# Mutants of a minibinder against FKBP5

The target is the FKBP-type domain of peptidyl-prolyl cis-trans isomerase FKBP5 from Saimiri boliviensis boliviensis.

Target sequence: GDRVYVHYNGKLANGKKFDSSHDRNEPFVFSIGKGQVIKAWDIGVATMKKGEICHLLCKPEYAYGATGSLPKIPSNATLFFEVELLDFK

Starting binder sequence: MEEELKKYFDEAIEIVKNAKLEKGKDLRVELPEELKKKGYSIEFFALSKETNKVGAYVILRKNDEKYKELQKEFAKKIYKVLEERIEKFENQ

Here is the predicted structure of the unmutated complex.
Amino acid sequence: GDRVYVHYNGKLANGKKFDSSHDRNEPFVFSIGKGQVIKAWDIGVATMKKGEICHLLCKPEYAYGATGSLPKIPSNATLFFEVELLDFK
Amino acid sequence: MEEELKKYFDEAIEIVKNAKLEKGKDLRVELPEELKKKGYSIEFFALSKETNKVGAYVILRKNDEKYKELQKEFAKKIYKVLEERIEKFENQ
């Protein structure tokens, strides 16, 4: 349930960027383990220590599944994230 | 130091290429000792018991400002290897 502060870059399997906190110049904040983010993040980020950078390959079953997330994430998309854990409280 | 790190990343890629994937089991890959000393790890590969599909995994953990670009290059290589391994496994 900790609050987690991250920077991240997200890309589709074809290399196309679909999201980035760096483009907004602000950290993304969420509560870990509460389903506020895709399952791959709740699992992967929970293992990180402050200051770490992780590279996640997230198969659709632990991302947006068959539904995807309009407009940028199609059905059954594998996602690639680079996530930096800035802080947690 | 950069050339030495590249050598160990290449060794890690070979380890992942040969790692045994088993239905319904998480996988832990033992990295070369020098990478482990530097704080690198591959977290796990979660395979679905029902669908024989990989759900999520963390490939590379490390914060080292000096080597961010090298780590990105390594991550791209390891993603390609893992995706190929997983696709073959899922199609069995």
């Amino acid at each position: 349930g900790d609050r987690v502060y991250v920077h991240y870059n997200g890309k589709l399997a074809n290399g196309k960027k679909f999201d980035s906190s760096h483009d907004r110049n602000e950290p993304f904040v969420f509560s870990i383990g509460k389903g506020q983010v895709i399952k791959a993040w709740d699992i992967g980020v929970a293992t990180m220590k402050k200051g770490e950078i992780c590279h996640l390959l997230c198969k659709p079953e632990y991302a947006y599944g068959a539904t995807g997330s309009l407009p940028k994430i199609p059905s059954n998309a594998t996602l690639f994230f680079e996530v930096e854990l800035l802080d947690f409280k | 130091m950069e050339e030495e790190l590249k050598k160990y990343f290449d060794e890690a890629i070979e380890i992942v290429k040969n790692a045994k994937l088993e239905k319904g089991k998480d996988l832990r890959v033992e990295l070369p000792e020098e990478l482990k000393k530097k704080g690198y790890s591959i977290e796990f590969f979660a395979l679905s018991k029902e669908t024989n599909k990989v759900g999520a995994y963390v490939i590379l953990r490390k914060n080292d400002e000096k080597y961010k670009e090298l780590q990105k290059e390594f991550a791209k290589k390891i993603y390609k290897v893992l995706e190929e391994r997983i696709e073959k496994f899922e199609n069995q």

All structures and effects on binding described here are computed predictions, not measurements.

1. A56L+R61V ranks about level with the starting design, which remains the running best. Both mutations lie in the binder's second strand, where one enlarges a small side chain and the other replaces a long cation with a short, branched hydrocarbon. Neither design has a reliable placement on the target, so there are no contacts to compare.

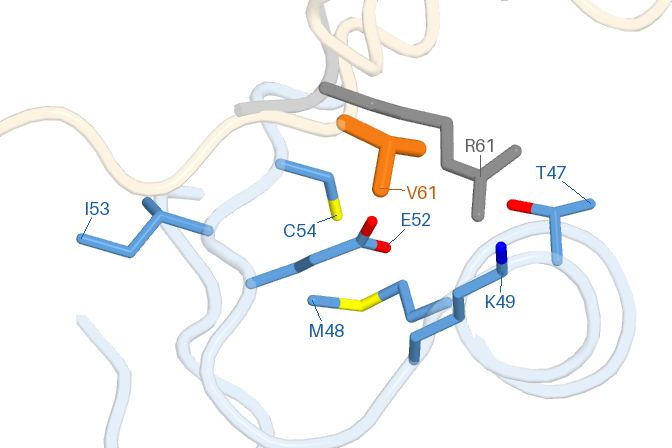
R61V near target Glu52, Ile53 and Cys54, with the old side chain in gray, the new one in orange and target residues in blue. Each close-up shows one of several predicted models, with close polar atoms joined by dashes; the text follows the consensus of the predictions, so the two can differ.

2. V58K+R61K is a poorer predicted binder than the start and is set aside. It adds a positive charge at position 58 of the second strand and keeps one at 61. The binding mode is still uncertain, and contacts cannot explain the decline.

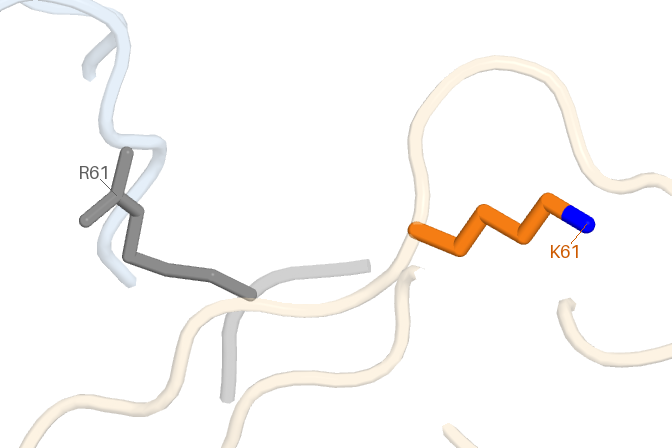
R61K, with the old binder superimposed on the new pose and no target residue near enough to draw.

3. R61Y ranks higher and becomes the running best. The binder now takes a defined position, its second strand paired with a target strand. Binder Tyr61 hydrogen-bonds backbone to backbone with target Ile53, lies against Ile53 and His55, and also hydrogen-bonds to His55. Residues two apart on a strand point the same way, so these two probably offer a single surface suited to an aromatic ring with a polar tip.

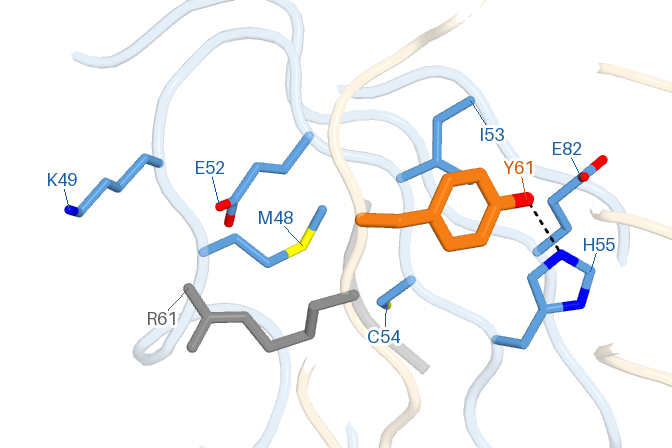
R61Y beside target Ile53, Cys54 and His55.

4. G55F+I59H is predicted to destabilize the complex severely and is discarded. In the running best, binder Gly55 and Ile59 pair their backbones with target Lys59 and His55, respectively; the mutant no longer docks convincingly. A phenyl ring in place of glycine may crowd the paired strands, and histidine favors a strand less than isoleucine does, but either mutation could be responsible.

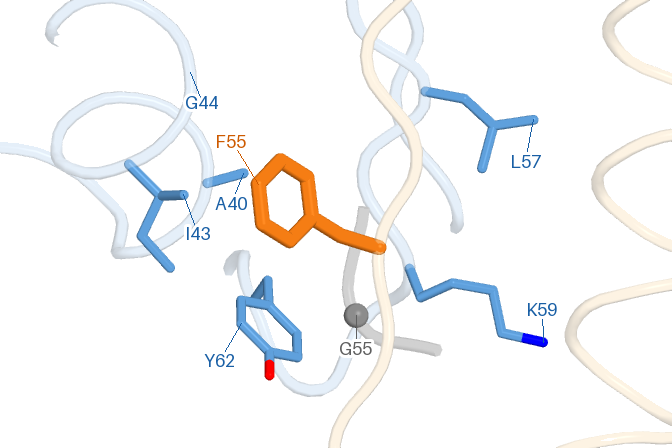
G55F with target Ala40, Ile43, Leu57, Lys59 and Tyr62.

5. A75I leaves the ranking essentially unchanged and is not retained. In the binder's third helix, Ala75 only grazes target His55, whereas the larger isoleucine rests against it. Binder Lys62 also gains contact with target Glu52, but the salt bridge from binder Glu90 to target Lys59 disappears. The gains and the loss may cancel.

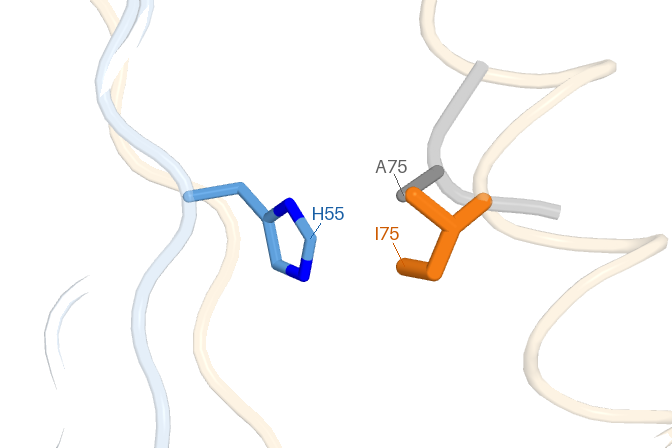
A75I next to target His55.

6. Y79D is expected to be a weaker binder, so the R61Y design stays the running best. Tyr79, also in the binder's third helix, leans on target His55, and with aspartate there the binder's placement becomes uncertain. Losing the ring may contribute, though the cost could instead come from introducing a carboxylate, which is hard to desolvate and poorly suited to the middle of a helix.

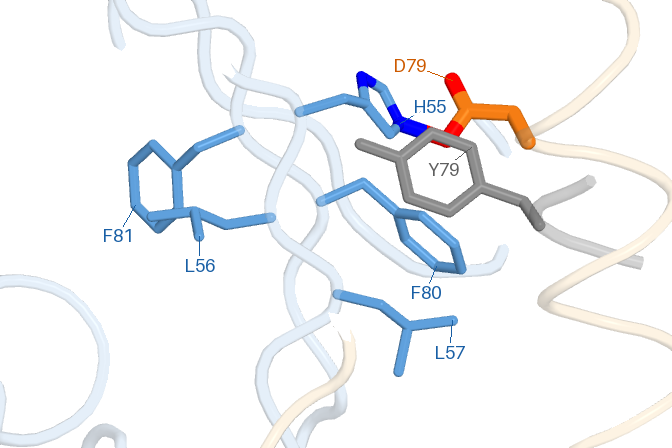
Y79D with target His55, Leu57 and Phe80.

7. V58A+L60R+Y79T ranks far higher, and all three mutations are carried forward. In the binder's second strand, Leu60 makes nonpolar contact with target Thr47, Met48 and Cys54. Arg60 keeps the Cys54 contact and adds hydrogen bonds to Thr47 and the backbone of target Gly44. Binder Ala58 only skims target Cys54, His55 and Leu56, whereas valine sits against Cys54 and Leu56, and binder Thr79 has no persistent target contact. Nearby, binder Phe45 reaches target Gly44, and binder Ala46 takes over from Leu47 against target Tyr62. Arginine's hydrogen bonds are a plausible source of the gain, although no mutation is isolated. The ring at 79 is evidently dispensable in this setting.

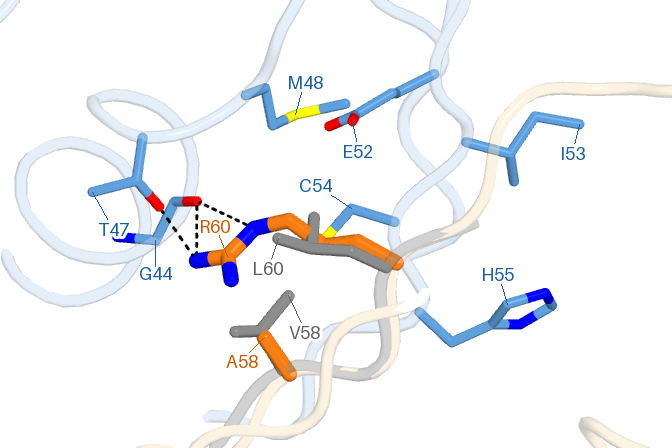
L60R and V58A with target Gly44, Thr47, Met48, Cys54 and His55.

8. A46G+A56G is predicted to stabilize the complex and becomes the running best. Each mutation removes a methyl group. Binder loop residue 46 loses most of its contact with target Tyr62, while strand residue 56 touches the target only lightly before and after. Binder Phe45, however, shifts from target Gly44 to Ala40 and Tyr62, and binder Tyr57 gains contact with target Leu56. One or both glycines may give these neighboring rings room to settle.

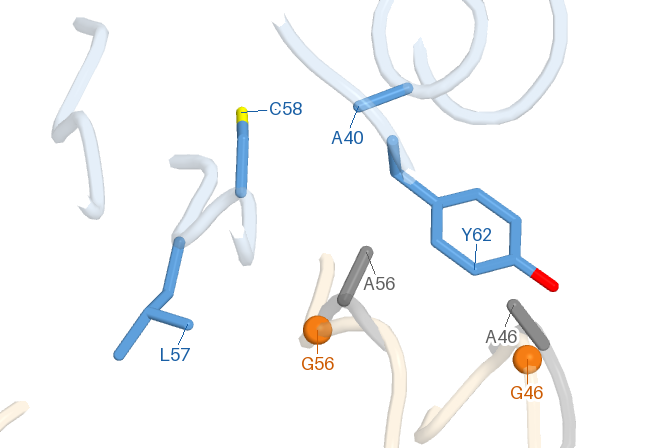
A56G and A46G with target Ala40, Leu57, Cys58 and Tyr62.

9. A75I, made on this altered background, ranks slightly higher and is kept. Both alanine and isoleucine now lie against target His55, and the larger side chain may cover it a little better. Binder Lys62 gains target Glu52, while binder Val54 loses a backbone hydrogen bond to target Lys59 and binder Asn63 loses its contacts with target Gly51 and Ile53. These mixed changes do not clearly explain the small gain, but comparison with mutant 5 suggests that the mutation's value depends on its surroundings.

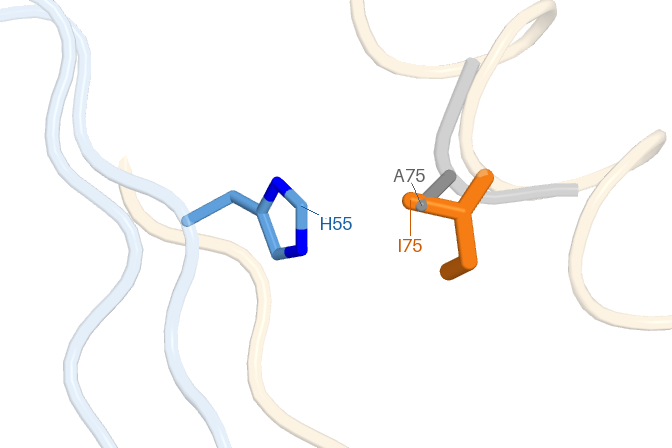
A75I and the side chain of target His55.

10. F45H+Y57W+I75Y gives a poorer predicted binder and is dropped. Phe45, in the binder's first strand, contacts target Ala40, Ile43 and Tyr62; the smaller, more polar histidine retains only Ile43. Binder Trp57 preserves the backbone pairing with target Leu57 and extends to His55 and Phe80, while binder Tyr75 stays on target His55. Elsewhere, binder Ile59, Arg60 and Glu83 lose their packing against target His55, Met48 and Phe80, respectively. Thinner contact at 45 or crowding by the larger rings could each account for the result.

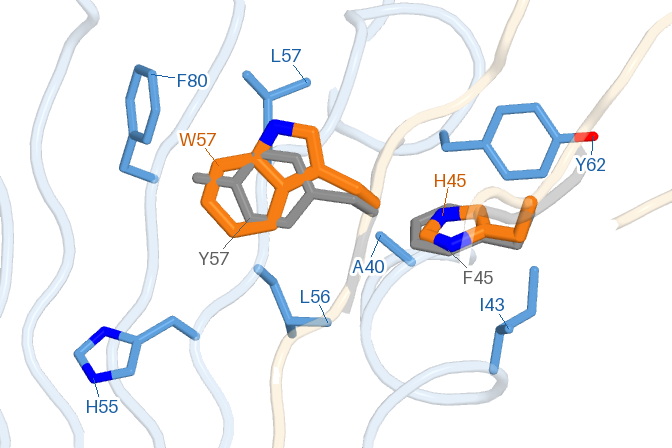
Y57W and F45H with target Ala40, Ile43, His55, Leu57, Tyr62 and Phe80.

11. I59Q+E83I makes no appreciable difference to predicted binding, and the running best stands. Binder Gln59 keeps both the backbone hydrogen bond and the packing that isoleucine makes with target His55, which may explain the tolerance. In the third helix, binder Ile83 contacts target Phe80 but not Leu57, whereas glutamate reaches both. Binder Val54 regains its bond to target Lys59, but binder Arg60 and Ile75 slip off target Met48 and His55.

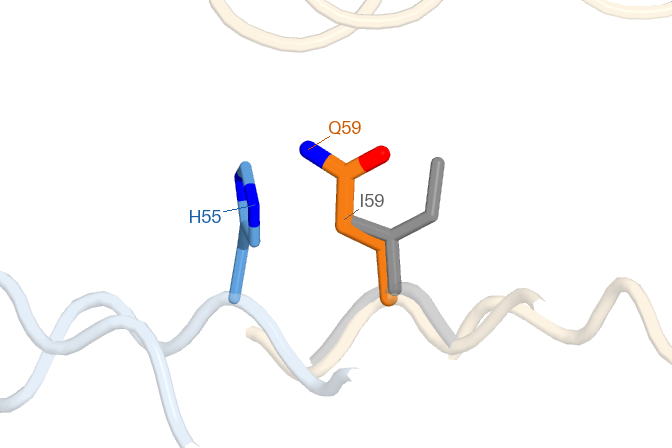
I59Q alongside target His55.

12. V29I+K36E+E83K ranks about the same as the running best and is not adopted. Binder positions 29, in a loop, and 36, in the second helix, make no lasting target contact in either form. Binder Lys83 keeps target Phe80 and loses Leu57, and binder Tyr57, Arg60 and Ile75 each shed some packing. The tolerated charge reversal suggests that the charge at 83 matters little.

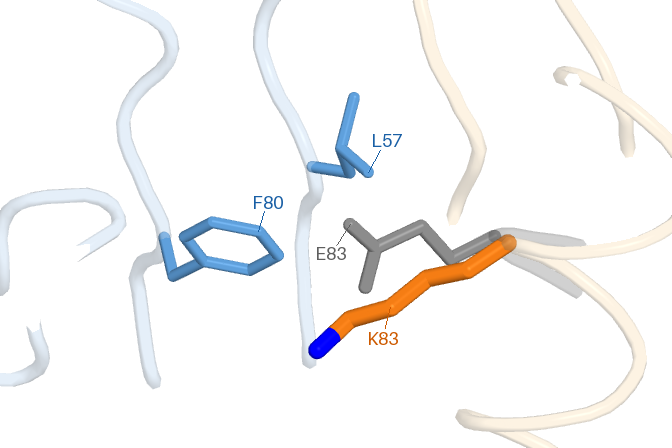
E83K near target Leu57 and Phe80.

13. R60M+K62L is predicted to destabilize the complex and is rejected. Binder Met60 lies against target Gly44, Thr47, Met48 and Cys54, occupying arginine's site without its hydrogen bonds. In the adjoining loop, binder Leu62 keeps the contact with target Glu52 and adds Gly51. The lost hydrogen bonds are the likeliest cause, consistent with mutant 7, although K62L and the loss of contact between binder Tyr57 and target Leu56 may contribute.

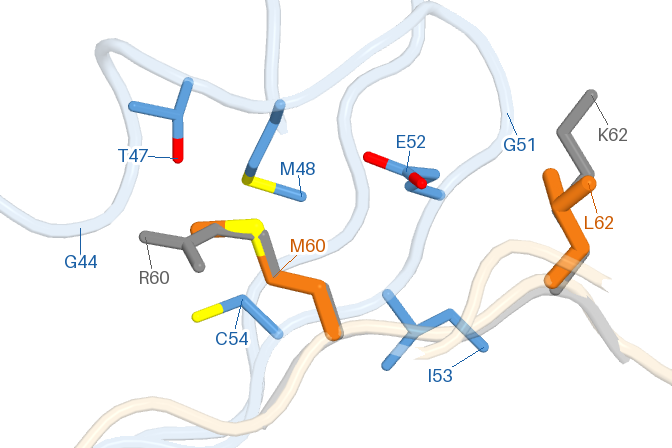
R60M and K62L with target Gly44, Thr47, Met48, Gly51, Glu52 and Cys54.

14. K62V+E83F is expected to bind about as well as the running best and does not replace it. Binder Val62 contacts target Glu52 as lysine does, and binder Phe83 keeps target Leu57 but loses Phe80. A salt bridge appears between binder Glu87 and target Lys59, while binder Tyr57 loses contact with target Leu56. Making these two positions hydrophobic brings no evident net benefit.

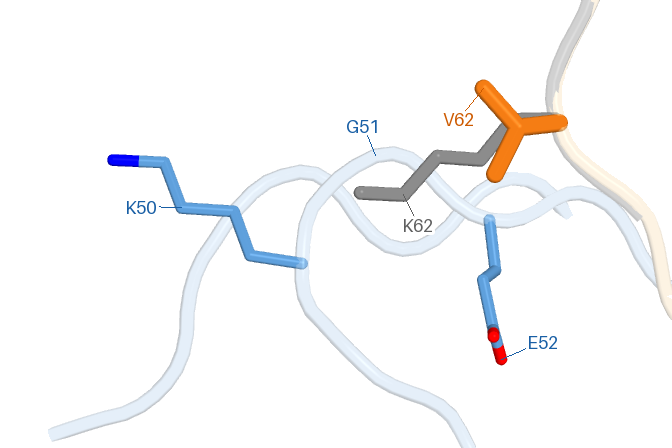
K62V near target Lys50, Gly51 and Glu52.

The best design overall is mutant 9, which carries A46G+A56G+V58A+L60R+R61Y+A75I+Y79T. It ranks far higher than the start and has a confidently predicted interface.

Final binder sequence: MEEELKKYFDEAIEIVKNAKLEKGKDLRVELPEELKKKGYSIEFFGLSKETNKVGGYAIRYKNDEKYKELQKEFIKKITKVLEERIEKFENQ

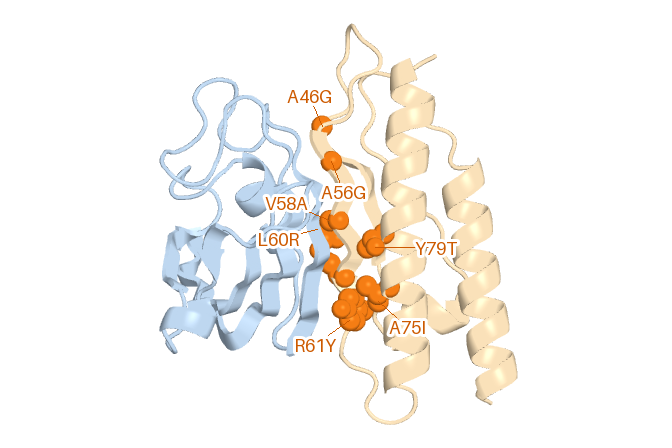
The final complex, with the target in pale blue, the binder in pale orange and side chains that differ from the start as orange spheres.

The predictions favor a binder that pairs a strand with the target's Ile53 to Lys59 segment, using the backbones of binder Gly55, Tyr57, Ile59 and Tyr61. The clearest side-chain preference is for tyrosine at 61, covering target Ile53 and hydrogen-bonding to His55. At 60, designs with arginine, a long hydrogen-bond donor that reaches target Gly44 and Thr47, outrank those with leucine or methionine, although other mutations accompany both comparisons. Also favored, in combination, are small residues at binder positions 46, 56 and 58 and a nonpolar ring at 45 against target Ala40, Ile43 and Tyr62.

From the third helix, binder Ile75 offers at most a slight advantage over alanine against target His55, and binder Glu90 forms a salt bridge with target Lys59. Binder position 83 accepts varied chemistry. The predictions argue against aspartate at 79, against bulk at 55 combined with histidine at 59, against histidine at 45 combined with larger rings at 57 and 75, and against trading the hydrogen bonds at 60 for nonpolar contact alone.